Designing a helical minibinder against FliW

The binder covers a patch of beta strands and bordering loops on the flagellar assembly factor FliW from Actinomycetes. The middle of this patch is hydrophobic, built largely from leucine, methionine and valine, while charged and polar side chains line its rim. All structures and binding outcomes described here are computational predictions, and none comes from an experiment.

The target sequence is: MVIPAAASDRSGDVPVQSGAAPAADTLPTIELVRPMPGFPGHRRFVLVRLDADGLLYAFTSADDPQLRFMVVPPPAFFPDYAPEIDDETMHLLGVDDPEQVLVLLVVTVGESPSDATANLMAPILVDQINRRAVQAVLTGSGLPVRAPLTTS

The starting binder, 74 residues long, is: SEIERLAENIKQVMEETKDFPLEERKEIIAFLILLFNRVNGVLKGKEDFKEVLSKFNDKQRKLLKEVLKEYFGV

Predicted complex (target, then binder):
Amino acid sequence: MVIPAAASDRSGDVPVQSGAAPAADTLPTIELVRPMPGFPGHRRFVLVRLDADGLLYAFTSADDPQLRFMVVPPPAFFPDYAPEIDDETMHLLGVDDPEQVLVLLVVTVGESPSDATANLMAPILVDQINRRAVQAVLTGSGLPVRAPLTTS
Amino acid sequence: SEIERLAENIKQVMEETKDFPLEERKEIIAFLILLFNRVNGVLKGKEDFKEVLSKFNDKQRKLLKEVLKEYFGV
């Protein structure tokens, strides 16, 4: 299943708290259907929207607030991004309609903003309605792990 | 907390730059992620924010310096 790069944030349909969330019991959480690679003890996350246009989010562990991923949706940064997600992953997430899925890319920054890259090979897929997520690792796709975020 | 204040400052910068050309917004976003990682302890070593800011125009630099001053005294 190919998820269009133009998929947008539908957080208006699902309660998502803005800002950092020090009291996790009172905030809605997103459940990973399996742990992200490298982080086996972290299944519960909150998605923090950092702008009105939905260009920047923080994906923060509810179990350890120090574990945070800065993430971006593809359309503004990678308009041609159209990952193929296998049916097993979509079934695990419990979603039949790809428009229900928010796609988020983890951004890594080196020593300067010009070193910022996004991992297109391993998108985080969020079901905003049922509040579940998974990181899909698209081994063999040819998608870059370190795609430049900016053109400079 | 310091992280919560930074998130609010990021939201303010994103709002104040909402009408900027998209390519400028992308560079500002990359800077904000760098700043977030520095405050969050993800980046190691010293960041030379003066050199980093040299890549931005005067309008962008003024805005970003206001955030840096709050957290790093620069």

Helix 2 of the binder lies across the patch. Its Ile29, Ile33 and Phe36 together cover the target's Leu55, Leu56, Met70, Phe77, Val107 and Val109, while its Ala30, Phe31 and Leu34 gather around target Pro113. Helix 1 runs past target Leu50, Asp51 and Arg68. Each trial mutates the current lead, the best design so far, and is compared with it.

Trial 1 changes glutamate 4 to aspartate and alanine 7 to glutamate, both in helix 1, and the design ranks higher. The old residues only graze target Pro22 and Leu50, respectively. Both new ones form salt bridges with target Arg68, and Glu7 also rests against it. Positions three apart share a face of a helix, so their carboxylates can reach the same positive side chain. This pairing probably explains the gain, though neither mutation is tested alone. Both are carried forward.

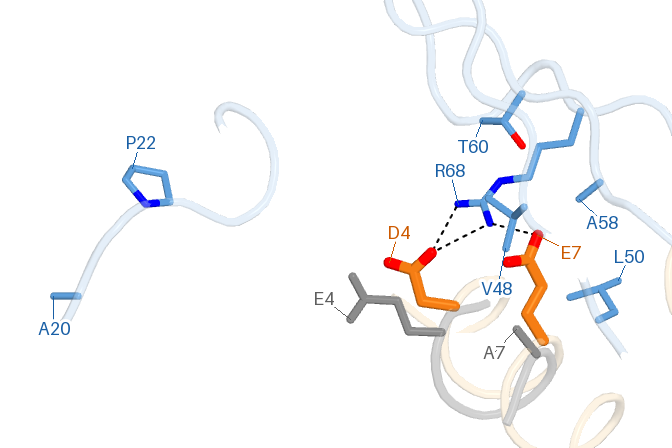
Glutamate 4 to aspartate and alanine 7 to glutamate, with old side chains in gray, new ones in orange, and target residues including Pro22, Leu50 and Arg68 in blue. Here and below, any dashes link polar atoms that lie close in one sampled model; the description keeps to bonds found in a majority of the models.

Trial 2 changes aspartate 4 to glutamine and, in helix 2, isoleucine 33 to valine. Computed binding stays about level. Neutral glutamine gives up the salt bridge to target Arg68, and binder Glu7 leaves that arginine for target Leu50. The shorter valine loses target Leu56 but keeps Met70, Val107 and Val109. The contacts do not explain why these losses cost so little, which cautions against calling the Arg68 bridges essential. The current lead is unchanged.

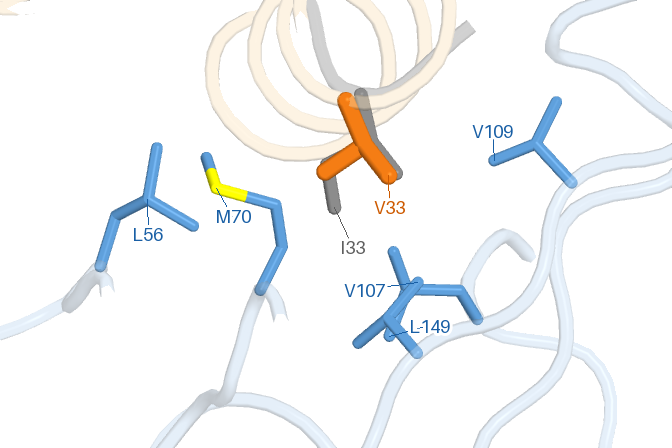
Isoleucine 33 to valine, with target Leu56, Met70, Val107, Val109 and Leu149.

In trial 3, helix 1 takes two mutations, isoleucine 10 to threonine and methionine 14 to isoleucine, and the result is a far poorer predicted binder. Ile10 sits against target Leu50, whereas the smaller, more polar threonine finds no lasting partner. Position 14 stays by target Asp51 but trades Leu56 for Leu50, and the binder's hold on target Arg68 loosens. Lost hydrophobic contact may unsettle the helix, although the blame cannot be divided between the mutations. Neither is kept.

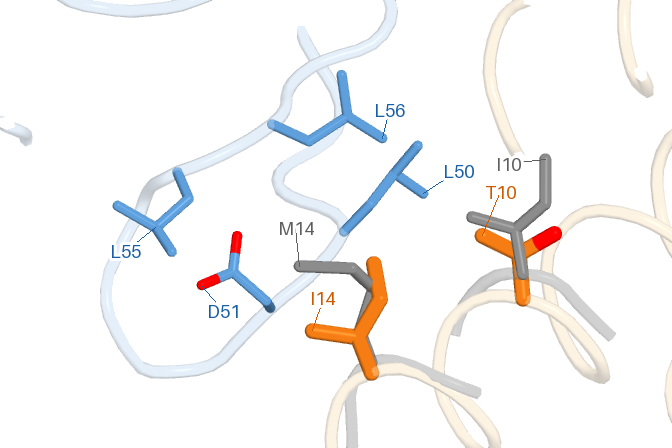
Isoleucine 10 to threonine and methionine 14 to isoleucine, with target Leu50, Asp51, Leu55 and Leu56.

Trial 4, lysine 55 to glutamate in helix 3, ranks about the same as the current lead. The lysine only brushes target Ser112 and Ser114, and the glutamate meets that loop just as lightly, while binder Phe56 picks up target Pro113. Reversing this peripheral charge appears tolerable in this design, but it is not adopted.

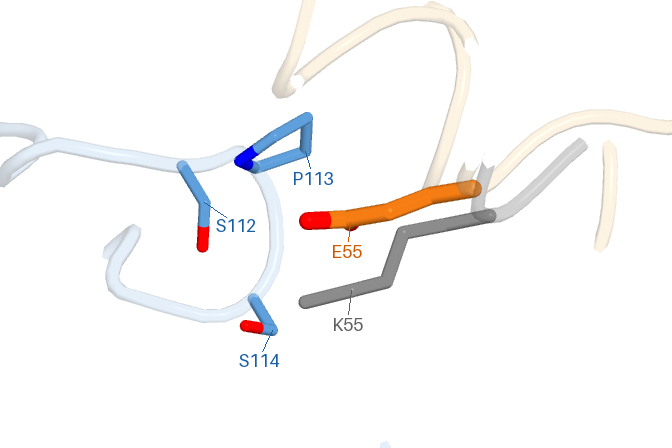
Lysine 55 to glutamate, beside target Ser112, Pro113 and Ser114.

Trial 5 changes asparagine 37 to leucine in helix 2, and the modelled interface deteriorates. The asparagine makes glancing contact with target Val109. Leucine might seem a natural partner for a valine, yet it makes no stable contact, and the binder sits differently on the target. The asparagine may help set the shape of this end of the helix, and it is retained.

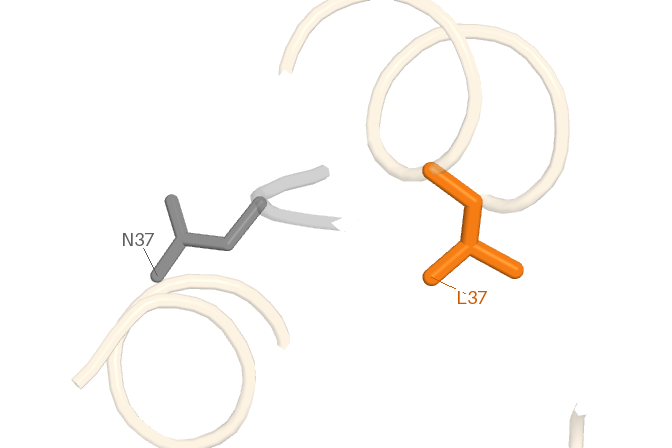
Asparagine 37 to leucine, with the old binder laid onto the new pose and no target residue near enough to draw.

Trial 6 changes leucine 34 to threonine, also in helix 2, with little effect on computed binding. Leucine spans target Val109, Ser112 and Pro113, while threonine reaches only the proline. Neighbouring binder residues perhaps cover enough of this surface to absorb the loss. The current lead keeps its leucine.

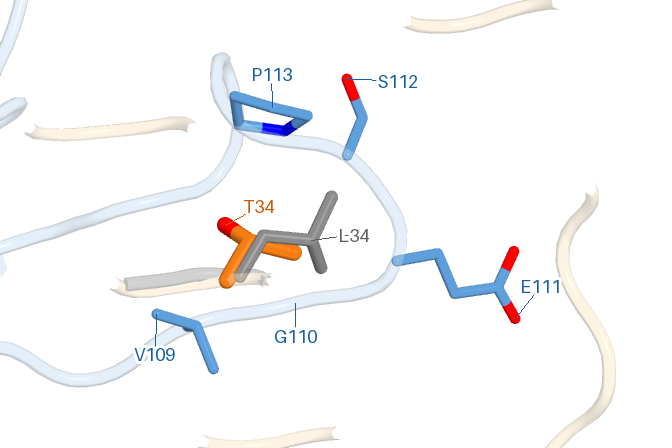
Leucine 34 to threonine, with the target segment from Val109 to Pro113.

In trial 7, aspartate 58 to glutamate in helix 4 leaves the ranking essentially unchanged. Neither side chain engages the target, and the mutation preserves the charge while adding a single methylene group, so a flat result is unsurprising. Aspartate stays.

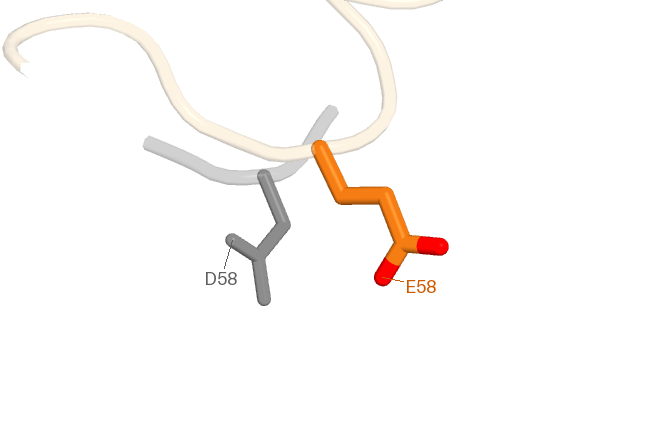
Aspartate 58 to glutamate, with no target residue close enough to show.

Trial 8 changes valine 52 to phenylalanine in helix 3, and computed binding goes up. The valine touches target Pro113, but the phenylalanine has no consistent target contact. The gains appear elsewhere: binder Leu22 settles against target Leu55, and binder Lys44, in the loop after helix 2, forms a salt bridge with target Glu111. The larger ring may alter how the binder's helices fit together and so how they meet the target, though the contacts alone do not establish this. Phe52 joins Asp4 and Glu7 in the current lead.

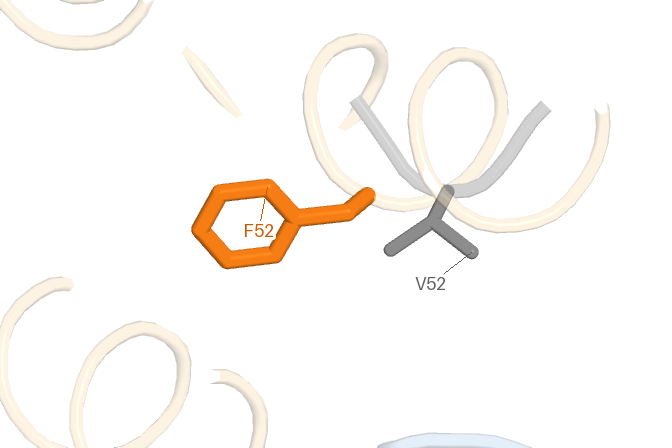
Valine 52 to phenylalanine, with the old binder superimposed on the new pose and no target residue within drawing range.

Trial 9 combines serine 54 to aspartate with lysine 55 to glutamate in helix 3. By the model, this design is less likely to bind. Position 54 is away from the target either way, and position 55 loses its faint contact with target Ser114 and Ser152. Binder Arg38 and Lys44 lose links to target Glu111, and binder Leu22 leaves target Leu55, despite new contacts for binder Ile29 and Phe52. Extra negative charge may be unwelcome on the side facing Glu111. Both mutations are dropped.

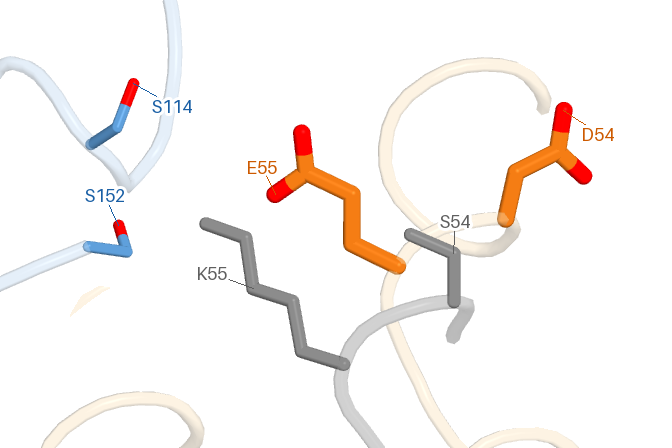
Serine 54 to aspartate and lysine 55 to glutamate, with target Ser114 and Ser152.

Trial 10, leucine 63 to valine in helix 4, gives a comparable predicted binder and is not carried forward. Neither residue holds a contact with the target. The salt bridge from binder Lys44 to target Glu111 disappears without evident cost, suggesting that this bridge alone is not decisive.

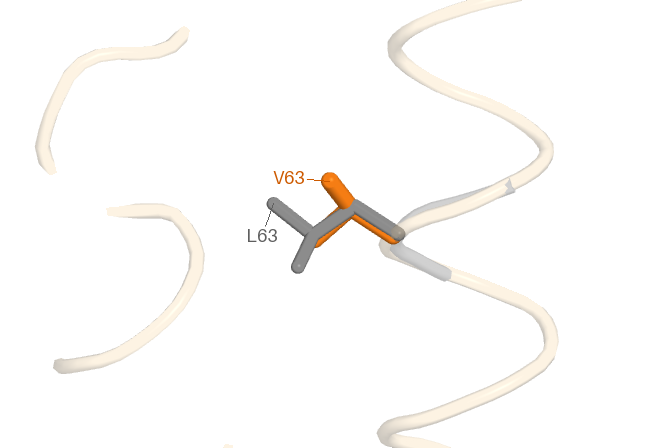
Leucine 63 to valine, with no target residue near enough to appear.

Trial 11 makes the mutation lysine 55 to glutamate by itself, now with Phe52 present, and the design ranks lower. The light contacts with target Ser114 and Ser152 vanish. Binder Arg38 loses its hydrogen bond to the backbone of target Glu111, binder Lys44 loses its salt bridge, and binder Leu22 parts from target Leu55, although binder Met14 gains target Leu56. The same mutation is neutral in trial 4, so its effect seems to depend on the rest of the design, perhaps because the current lead relies more on the acidic Glu111 loop. Lysine stays.

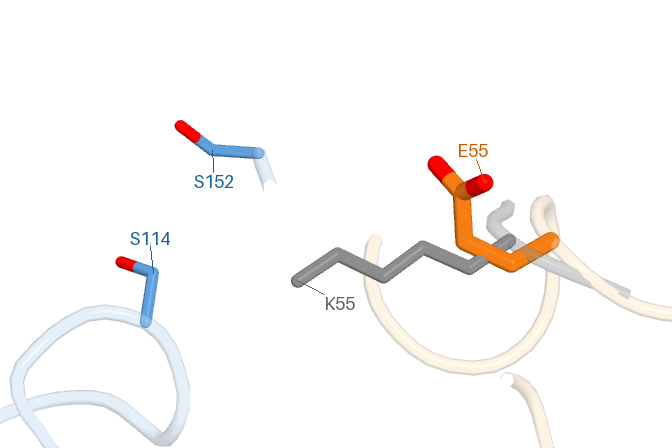
Lysine 55 to glutamate, with target Ser114 and Ser152.

In trial 12, valine 67 to glycine in helix 4 sends computed binding down. Neither residue contacts the target steadily, yet the interface rearranges: the binder's Leu22 and Lys44 lose target Leu55 and Glu111, while its Met14 and Ile29 gain target Leu56 and Phe77. Glycine is flexible and has no side chain to pack, so it plausibly weakens the fold behind the binding face. The valine is kept.

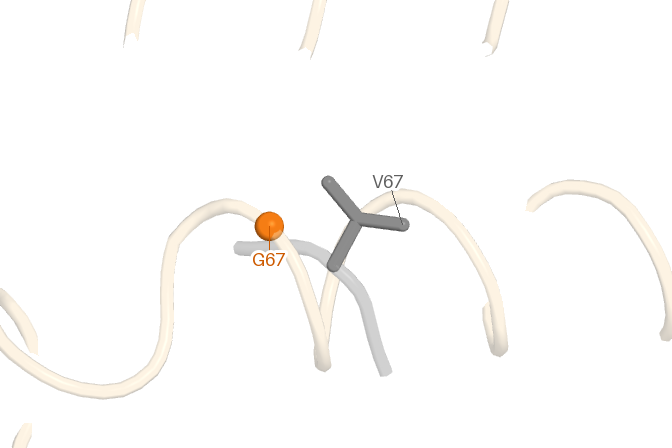
Valine 67 to glycine, with no target residue close enough to draw.

Trial 13 changes methionine 14 to leucine in helix 1 and phenylalanine 36 to histidine in helix 2, giving a poorer predicted binder. Both new residues actually gain partners. Leu14 adds target Leu50 and Leu56 to Asp51, and His36 adds target Arg68 to Met70, while binder Arg25 comes off target Leu55. The more polar histidine may suit Met70 less well than phenylalanine does, or branched leucine may fit less easily than flexible methionine. The trial cannot separate these possibilities, and the current lead stands.

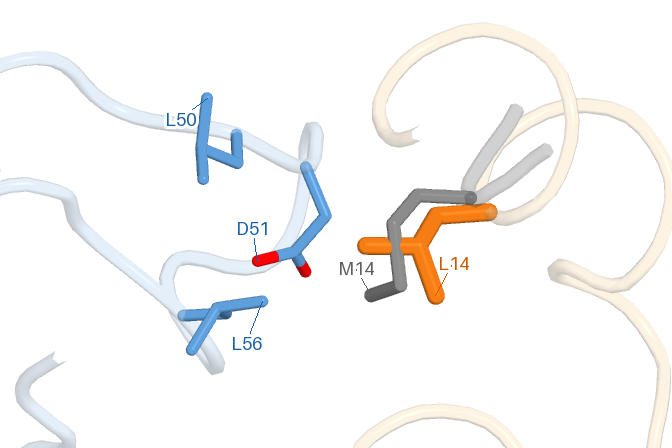
Methionine 14 to leucine, with target Leu50, Asp51 and Leu56.

Trial 14 pairs glutamate 27 to lysine in helix 2 with lysine 55 to glutamate, and the modelled interface deteriorates. Glu27 lies against target Thr150, which the new lysine only skims, and Glu55 just reaches target Ser114. New hydrogen bonds form to target Thr151 and Gln66, but binder Leu22 and Arg25 leave target Leu55, and binder Arg38 loses the backbone of target Glu111. Since Glu55 is unfavourable alone in this background, the part played by Lys27 is uncertain. Neither is adopted.

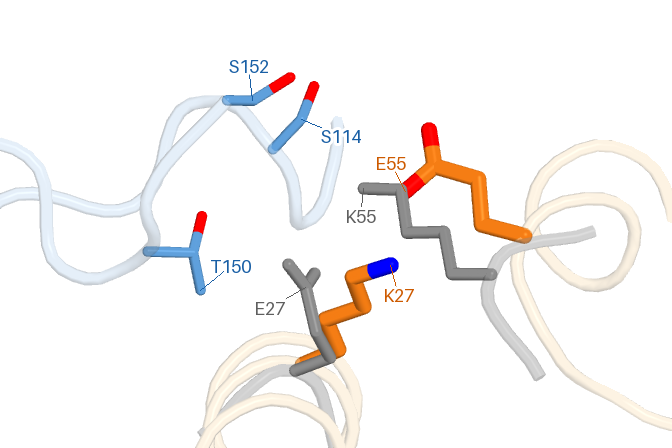
Glutamate 27 to lysine and lysine 55 to glutamate, with target Ser114, Thr150 and Ser152.

Trial 15 combines glutamate 27 to lysine with phenylalanine 36 to histidine, and it ranks lower. Again the contact with target Thr150 fades and the histidine lies against target Arg68 and Met70. The binder shifts, its Leu22 and Arg25 lose target Leu55, and Arg25 also loses a salt bridge to target Asp51. The pair seems to disturb the seating of helix 2, though neither mutation is isolated. Both are set aside.

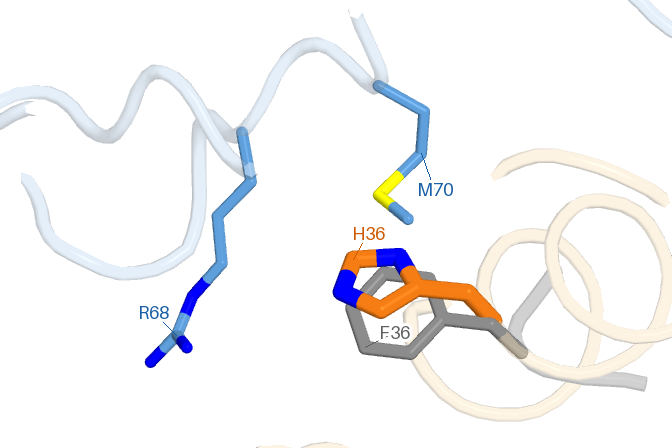
Phenylalanine 36 to histidine, with target Arg68 and Met70.

Trial 16 changes glycine 41 to lysine in the loop after helix 2, and the model finds the design less likely to bind. Neither residue has a regular partner on the target. The binder's Leu22 and Arg38 lose their links to target Leu55 and the Glu111 backbone, while its Met14 and Ile29 gain target Leu56 and Phe77. Glycine can adopt backbone angles that strain other residues, so this turn may need it. The mutation is discarded.

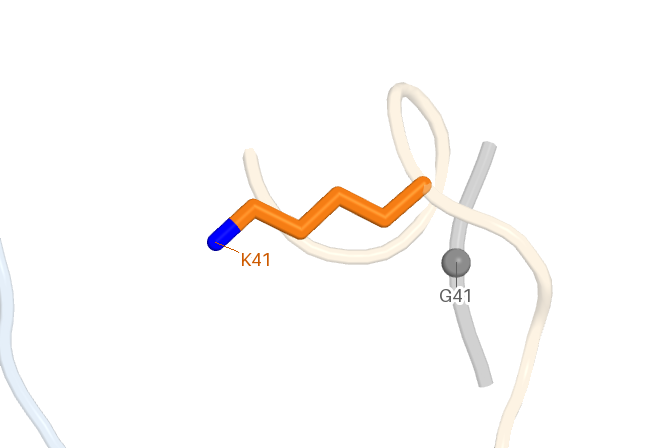
Glycine 41 to lysine, with the old binder overlaid on the new pose and no target residue near enough to show.

The best design overall comes from trial 8 and carries glutamate 4 to aspartate, alanine 7 to glutamate and valine 52 to phenylalanine. It ranks higher than the start, and its interface is predicted with confidence.

Its sequence is: SEIDRLEENIKQVMEETKDFPLEERKEIIAFLILLFNRVNGVLKGKEDFKEFLSKFNDKQRKLLKEVLKEYFGV

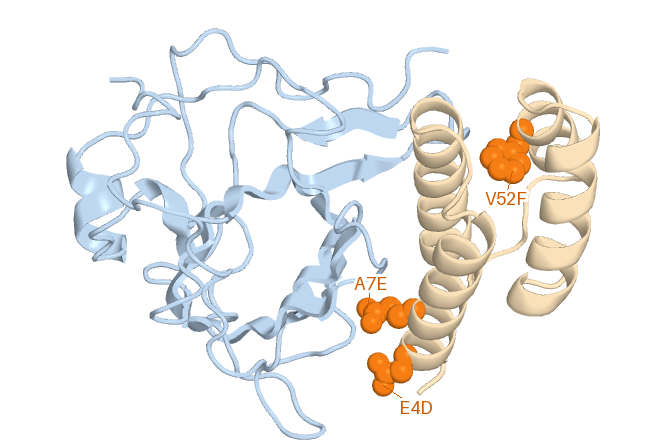
The whole final complex, with the target in pale blue, the binder in pale orange, and the mutated side chains Asp4, Glu7 and Phe52 as orange spheres.

Against this face of FliW, the predictions favour a hydrophobic centre on helix 2. Binder Ile29 covers target Leu55 and Leu56, binder Ile33 and Phe36 share the area around target Met70, and binder Ala30, Phe31 and Leu34 meet target Pro113. Positions 33 and 34 appear to tolerate smaller side chains. In helix 1, nonpolar Ile10 belongs against target Leu50, with flexible Met14 beside it, although the evidence for positions 10, 14 and 36 comes only from paired mutations.

At the rim, the predictions favour complementary charges: acidic residues at binder positions 4 and 7 for target Arg68, binder Arg25 for target Asp51 and Asp53, and binder Arg38 and Lys44 for target Glu111, even though some of these bridges can be lost at little cost. Behind the interface they favour a bulky phenylalanine at 52. They argue against glutamate at 55 once that phenylalanine is present, leucine at 37, glycine at 67 and lysine in place of the loop glycine at 41, and they suggest caution with polar replacements at 10 and 36.